Single mutations in a nanobody designed against a Bacteroides AraC family regulator

The target is an AraC family transcriptional regulator from Bacteroides, possibly a single domain of it: MKRYASHFLFLPGHGCLKQYVVEMDEGQGASRVFPLTEEVENTEWLPGVIVLLPFEEAHLGQETVGLSFDKCHNILTAVPPGIEEELPYLVPWLFSPFDFTTMQPGAGTQRKLLQ

The starting nanobody, numbered sequentially like the target, is: EVQLVESGGGLVQPGRSLTLSCAASGFTIDDNLVGWYRQAPGKQRELVAAIIQTYIYYADSVKGRFTISRDNAKNSIYLQMNSLRPEDTALYYCAIEEVTGLYIPGKRSEVYWGQGTQVTVSS

Backbone model:
């Protein structure tokens, strides 16, 4: 079990959750997402934005090509309905550094798939 | 200069096994996305298996029979093909995609391809 947290968790098509934890099961997609609190242990803090994207399709490295951050300005207060059922099919990508003034990737933003 | 060299193809009887190898040079495979594709005559190229870090994908037609793996020390990628069937006959290609790095919206990652190795399964 691995847990990651970042400044925002971006759910494409929905919006951003401020300082959420993504919990991963071994060799599978996400299992849970929940707010980061001081009581949450065993969590790696990664500055930037974590984005949950599908991996089920046979798209070698194409998961981020059509990605739009337009809705990242929409700050969510709770996980949208239906997202929890999709979590097992989603994998986390870290985008860092990120421009928190514009809520968009910057010219130097790097992408990395988290395990 | 990136080069991918496939080997291990051949003519085999149904039910037998083959191991395909792909040796990479000019590029370190480490945490990058690696995959095997195949193309049968008259058909489109299809993804067979892919691996990145702990994530593994197999096409439905090969699940339980094929196993993708990598050896970082040899900078090589493997496809173990068991219980081969005539429909597995194809030219098999390895591919590597650089997935860690600069994000440019709309730009596809660099993908490097091998020349292919032929697998023929017949009675």
């Amino acid at each position: 079990m691995k847990r990651y947290a970042s400044h925002f968790l971006f759910l494409p098509g929905h919006g951003c959750l401020k300082q959420y934890v993504v919990e991963m099961d071994e060799g599978q997609g996400a299992s849970r997402v929940f707010p980061l609190t001081e009581e949450v242990e065993n969590t790696e803090w990664l500055p930037g934005v974590i984005v949950l994207l599908p991996f089920e399709e046979a798209h070698l490295g194409q998961e981020t090509v059509g990605l739009s951050f337009d809705k990242c300005h929409n700050i969510l207060t709770a996980v949208p309905p239906g997202i929890e059922e999709e979590l097992p099919y989603l994998v986390p990508w870290l985008f860092s550094p990120f421009d928190f003034t514009t809520m968009q990737p910057g010219a130097g933003t790097q992408r990395k798939l988290l395990q | 200069e990136v080069q991918l060299v496939e080997s291990g193809g051949g003519l085999v009887q149904p039910g037998r096994s083959l191991t395909l190898s792909c040796a990479a040079s000019g590029f370190t495979i480490d945490d990058n996305l690696v995959g095997w594709y195949r193309q049968a005559p008259g058909k489109q190229r299809e993804l067979v298996a892919a691996i990145i870090q702990t994530y593994i994908y197999y096409a439905d037609s090969v699940k339980g029979r094929f196993t993708i793996s990598r050896d970082n020390a040899k900078n090589s990628i493997y496809l173990q093909m068991n219980s081969l069937r005539p429909e597995d006959t194809a030219l098999y290609y390895c591919a590597i995609e650089e997935v860690t790095g600069l994000y440019i919206p709309g730009k596809r990652s660099e993908v490097y391809w091998g020349q292919g190795t032929q697998v023929t399964v017949s009675s």

Nothing here is measured in the laboratory; the structures and the effect of each mutation are computed predictions.

In round 1, K107I appears to leave the modelled binder no better or worse at binding than the starting design, which serves as the reference until a variant outranks it. Lys107, in the binder's CDR3 loop, only grazes target Val65, and isoleucine finds no steady partner, so little seems to depend on this side chain.

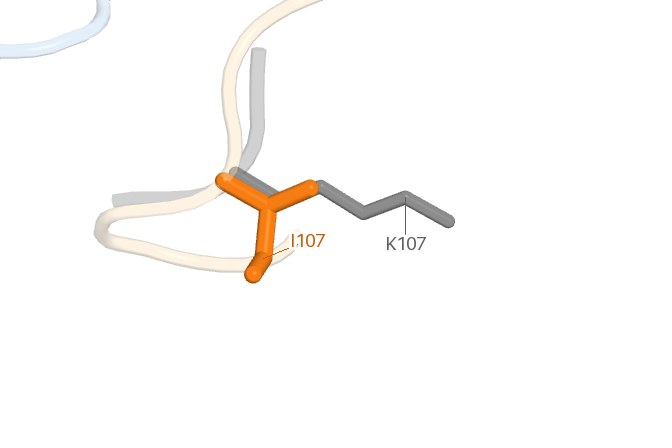
K107I, with no target residue near enough to draw; close-ups show the old side chain in gray, the new one in orange and target residues in blue. In every panel, a dashed line is a polar contact in that particular model; the description keeps to bonds found in a majority of the models.

In round 2, the S109Q variant is predicted to bind about as strongly as the reference. Ser109 of CDR3 hydrogen-bonds to target Arg111. Glutamine instead rests against that arginine and bonds to the backbone of target Gly61, perhaps an even exchange. Serine stays.

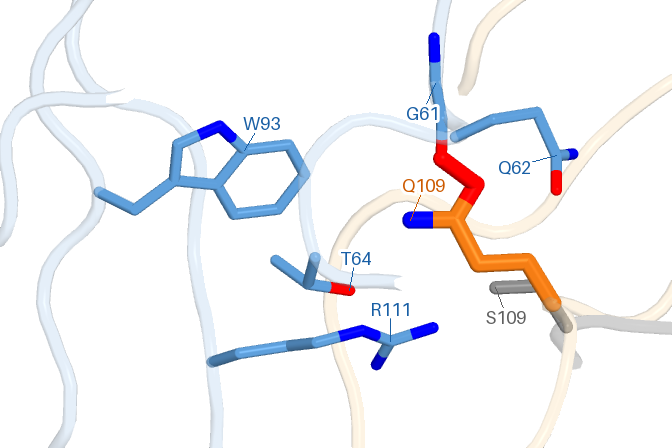
S109Q with target Gly61, Gln62, Thr64, Trp93 and Arg111.

Round 3 tests Y103Q, and predicted affinity goes down. Tyr103 of CDR3 lies among target Phe69, Phe95, Pro105 and Arg111 and hydrogen-bonds to the Leu67 backbone. Glutamine keeps only the Phe95 contact and a main-chain bond to target Thr109, and the binder shifts position. This largely nonpolar pocket probably needs the aromatic ring, which is retained.

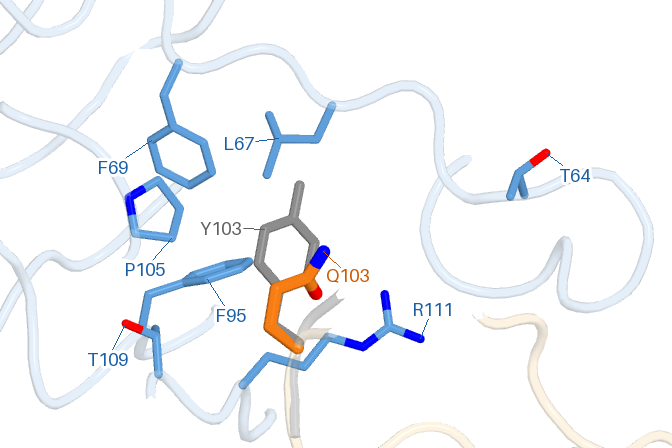
Y103Q with target Leu67, Phe69, Phe95, Pro105, Thr109 and Arg111.

For Y57H, in round 4, the computed strength of binding holds steady. Tyr57 of CDR2 leans on target Ala58, whereas histidine just brushes target Phe55. Binder Tyr55 picks up contacts with target Met24 and Gln28, which may compensate. The reference is unchanged.

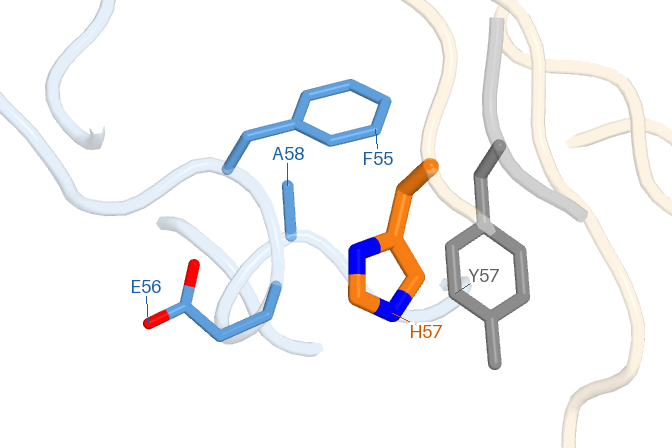
Y57H with target Phe55, Glu56 and Ala58.

In round 5, L102N appears to make little difference to predicted binding and is not kept. Leu102 of CDR3 touches target Gly108 and bonds through its backbone to target Gln110. Asparagine preserves that bond and trades the packing for another hydrogen bond to Gln110, suggesting that a hydrophobic side chain is optional here.

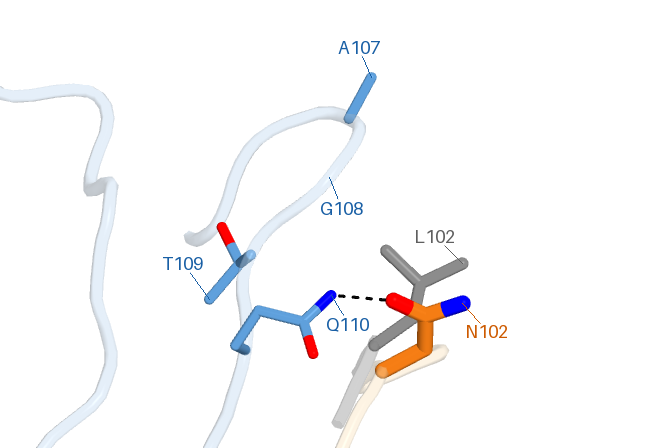
L102N with target Ala107, Gly108, Thr109 and Gln110.

In round 6, the S109N variant is predicted to bind more strongly than the reference. Asparagine keeps serine's hydrogen bond to target Arg111 and adds one to the Gly61 backbone, while binder Tyr55 gains contact with target Gly27. The short amide may fit this polar site better than either a hydroxyl or the longer glutamine. S109N is carried forward.

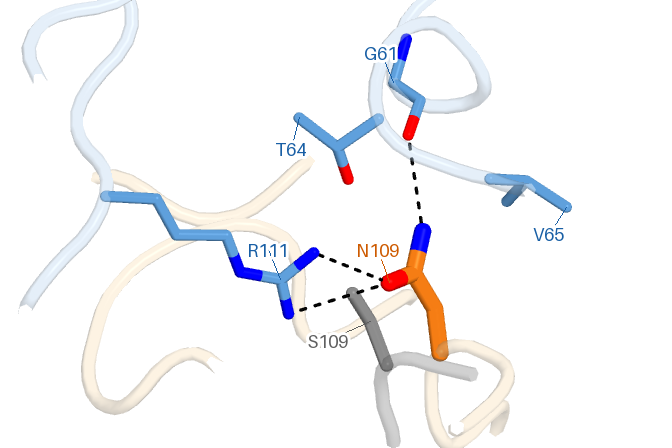
S109N with target Gly61, Thr64, Val65 and Arg111.

Round 7 tests R108P, and predicted affinity is flat. In the current reference, Arg108 of CDR3 merely skims target Val65, and proline does the same. Neither the lost charge nor the stiffer backbone seems to matter, and arginine stays.

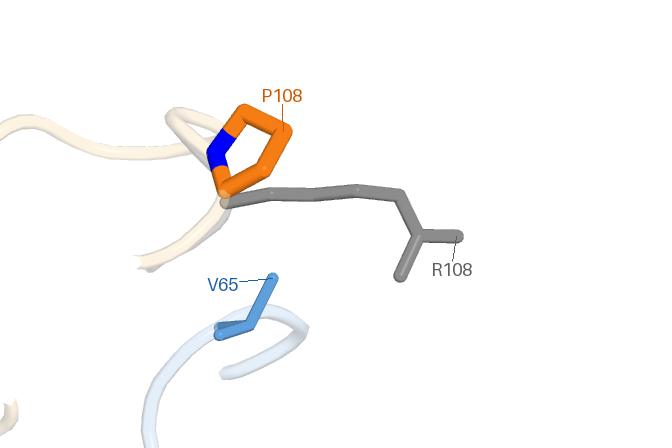
R108P with target Val65.

For E98D, in round 8, the expected strength of binding persists. This CDR3 residue hydrogen-bonds to target Arg111 through its main chain in both versions, which may be why a shorter acidic side chain is tolerated. The reference keeps Glu98.

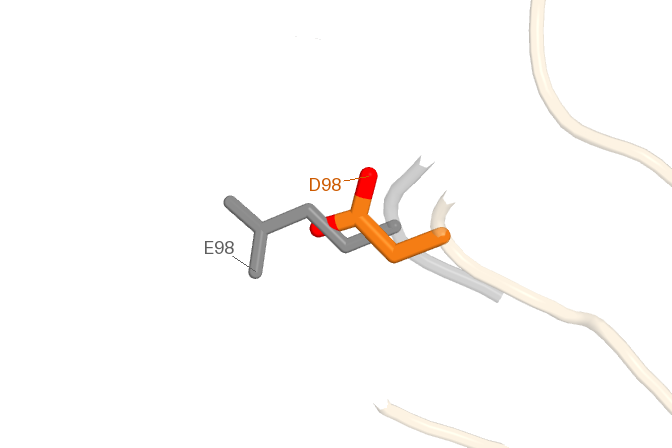
E98D, with no target residue near enough to draw.

In round 9, Q53Y appears to leave the modelled binder better at binding the target. Gln53 of CDR2 hydrogen-bonds to target Gln115 and the Leu113 backbone. Tyrosine keeps the latter bond and lies along target Leu113, Leu114 and Gln115, its broad ring plausibly covering this stretch more fully. Nearby, binder Ile52 and Tyr55 gain contacts with target Phe55 and Met24, respectively. Q53Y joins S109N in the reference.

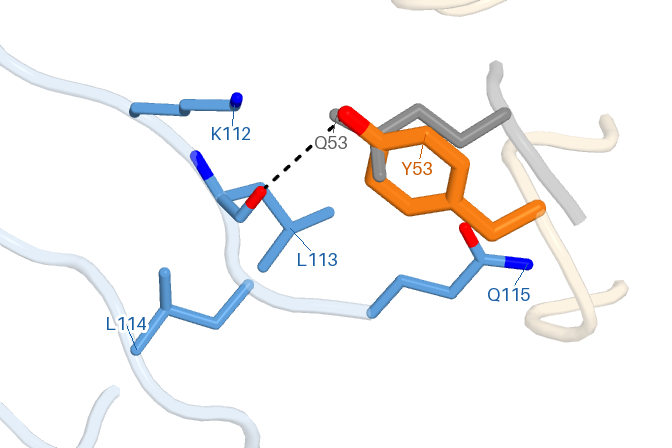
Q53Y with target Lys112, Leu113, Leu114 and Gln115.

In round 10, the N109S variant is predicted to bind less strongly than the reference. Both residues now hydrogen-bond to target Arg111 and the Gly61 backbone, so those bonds alone cannot explain the preference. Here binder Asn109 also lies against target Gln62 and bonds to it through the main chain. Serine does neither, consistent with a snugger fit for asparagine, which stays.

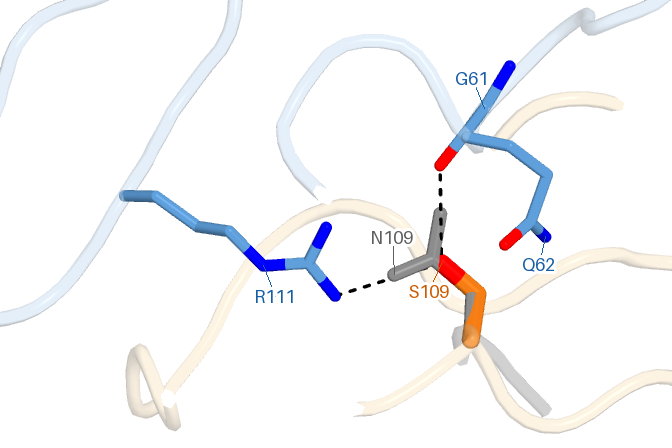
N109S with target Gly61, Gln62 and Arg111.

Round 11 tests Y53I, and predicted affinity falls. Isoleucine still touches target Leu113 and Gln115, but loses tyrosine's contact with Leu114 and its bond to the Leu113 backbone. Hydrophobicity alone seems a poor substitute for the long, flat side chain, and the binder keeps Tyr53.

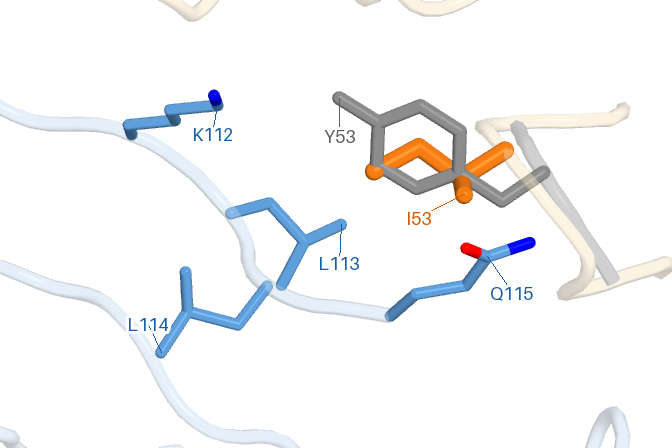
Y53I with target Lys112, Leu113, Leu114 and Gln115.

For V99S, in round 12, computed binding strength is about the same. Val99 of CDR3 sits against target Gly61 and Trp93 and bonds through its backbone to Arg111, whereas serine scarcely reaches Trp93 or Arg111. New main-chain bonds from binder Glu98, Gly101 and Leu102 to that arginine may offset the loss. Valine is retained.

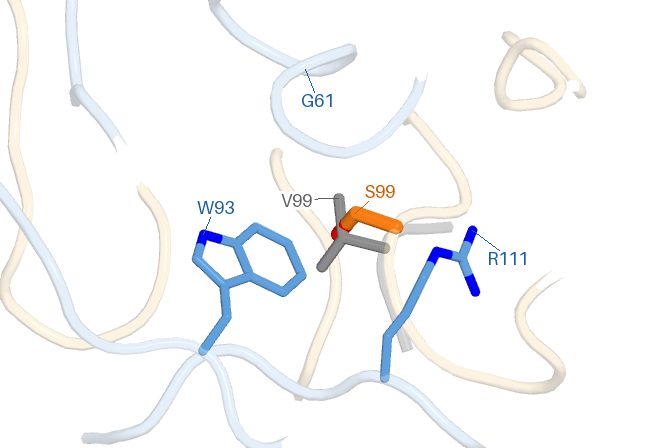
V99S with target Gly61, Trp93 and Arg111.

In round 13, T100Q appears to improve binding in the model. Thr100 of CDR3 rests on target Lys112. Glutamine keeps that contact and also hydrogen-bonds to the target's Leu113 backbone, while binder Tyr53 gives up its own bond there. A longer, flexible polar side chain may be what brings this backbone within reach. Binder Leu33 and Tyr57 also gain contacts with target Phe55 and Glu56, respectively. T100Q enters the reference.

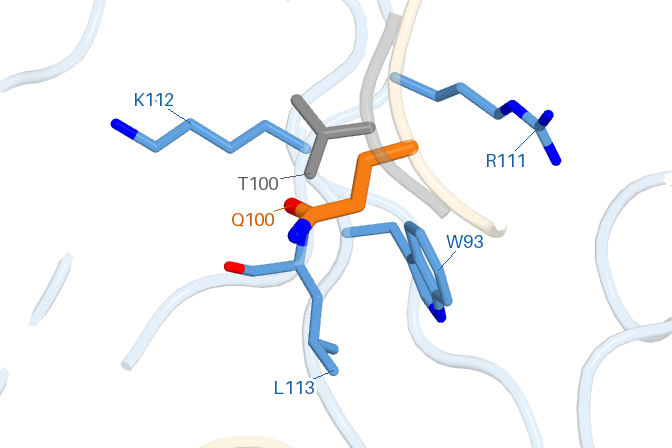
T100Q with target Trp93, Arg111, Lys112 and Leu113.

In round 14, the Y53T variant is expected to bind more weakly than the reference and is set aside. Binder Tyr53 now lies against target Leu113 and Gln115; threonine reaches only Gln115, although it adds a hydrogen bond there. Together with glutamine and isoleucine, this points to the ring's broad surface as the useful feature.

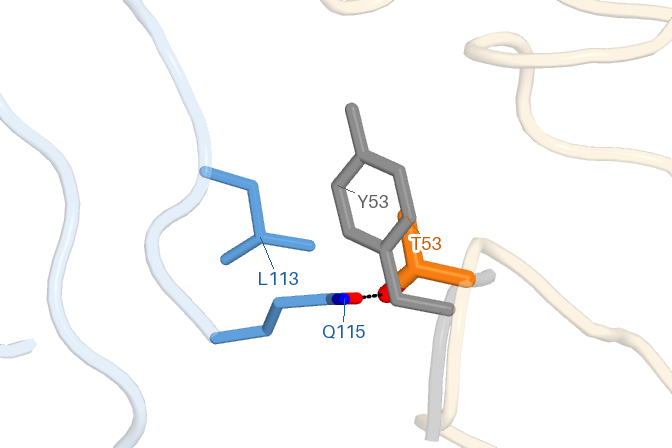
Y53T with target Leu113 and Gln115.

Round 15 tests Q100W, and predicted affinity drops sharply. Tryptophan still meets target Lys112 but loses the bond to the Leu113 backbone, which returns to binder Tyr53. Main-chain bonds from binder Val99 to target Arg111 and from binder Ile56 to target Gln28 also disappear, so the bulky indole may unsettle both loops. Glutamine stays.

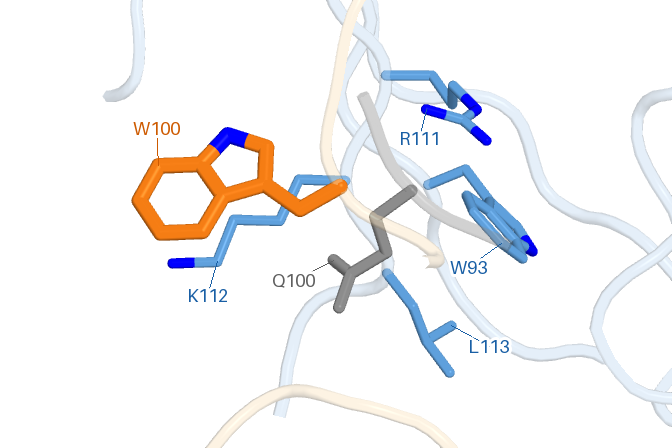
Q100W with target Trp93, Arg111, Lys112 and Leu113.

For Y103N, in round 16, the computed strength of binding shrinks greatly. Asparagine holds no lasting contact with the target, losing tyrosine's pocket around Phe69 and Phe95 and its bonds to Leu67 and Thr109, and the binder docks differently. Like glutamine, this smaller amide seems unable to fill the pocket, and it is not adopted.

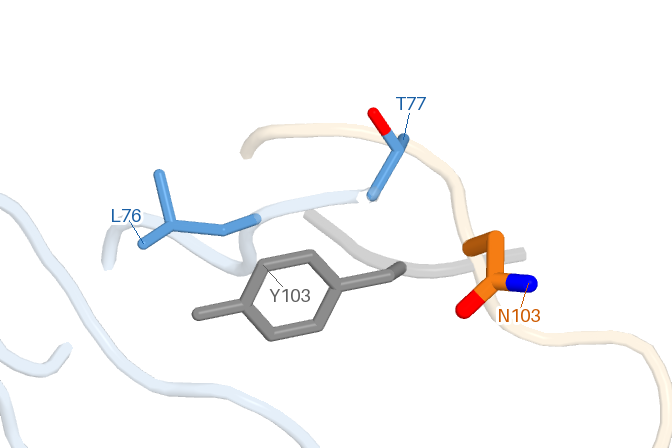
Y103N, with the reference binder overlaid on the variant's pose, and target Leu76 and Thr77.

In round 17, G106N appears to leave modelled binding much as it was. Gly106 of CDR3 shares a main-chain hydrogen bond with target Val65, whereas asparagine only lightly touches Val65 and Gly66. The contacts do not clearly explain why losing this bond is tolerated. Glycine remains.

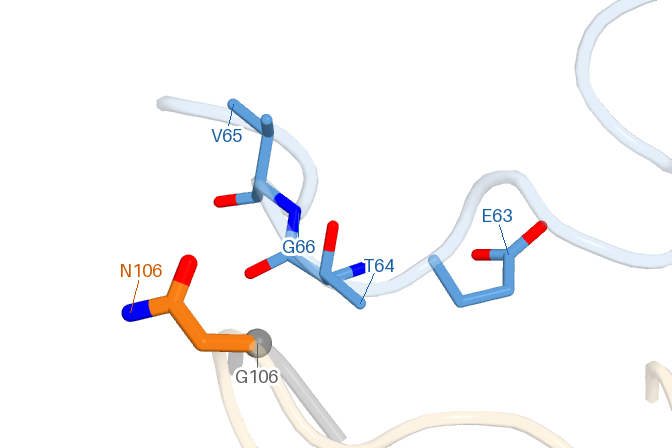
G106N with target Glu63, Thr64, Val65 and Gly66.

In round 18, the L33Y variant is predicted to bind less strongly than the reference. Leu33 of CDR1 nestles against target Phe55 and Leu60. Tyrosine keeps Leu60 but exchanges Phe55 for Gly61, and binder Tyr57 and Tyr103 lose contact with target Glu56 and Thr64, respectively. The larger ring probably fits this hydrophobic patch less well, and leucine stays.

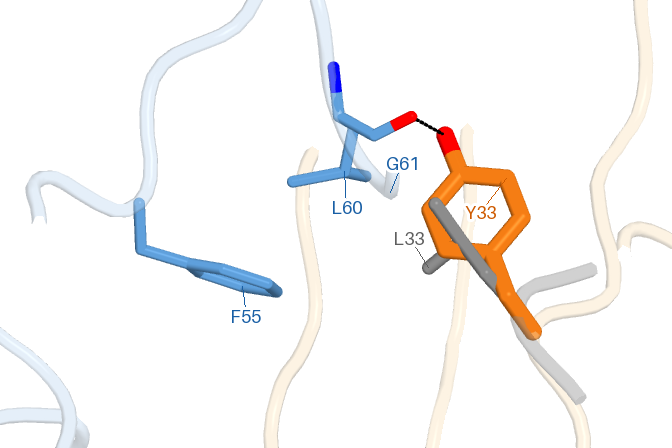
L33Y with target Phe55, Leu60 and Gly61.

The best design carries Q53Y, T100Q and S109N, has a confidently modelled interface and ranks far above the start in predicted binding: EVQLVESGGGLVQPGRSLTLSCAASGFTIDDNLVGWYRQAPGKQRELVAAIIYTYIYYADSVKGRFTISRDNAKNSIYLQMNSLRPEDTALYYCAIEEVQGLYIPGKRNEVYWGQGTQVTVSS

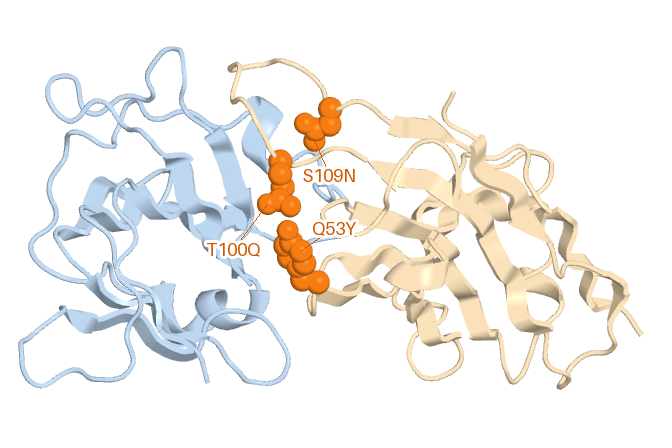
The final complex, with the target in pale blue, the binder in pale orange and the side chains changed by Q53Y, T100Q and S109N as orange spheres.

The predictions favor a binder whose CDR3 runs along target residues Thr109 to Leu113, held largely by hydrogen bonds involving the main chain, with Tyr103 in the pocket formed by target Phe69, Phe95, Pro105 and Arg111. In the same loop they favor a slender glutamine at 100, reaching the target's Leu113 backbone, and a compact asparagine at 109, bridging target Gly61 and Arg111. Outside CDR3, they prefer tyrosine at 53 against target Leu113 and Gln115, and leucine at 33 against target Phe55 and Leu60. Binder Ile52 and Tyr55 add hydrophobic packing, although their importance is untested.

The predictions disfavor amides at binder position 103 and tryptophan at 100, as well as smaller side chains at 53, serine at 109 and tyrosine at 33. Binder positions 57, 98, 99, 102, 106, 107 and 108 each tolerate the one substitution tried, with no predicted gain.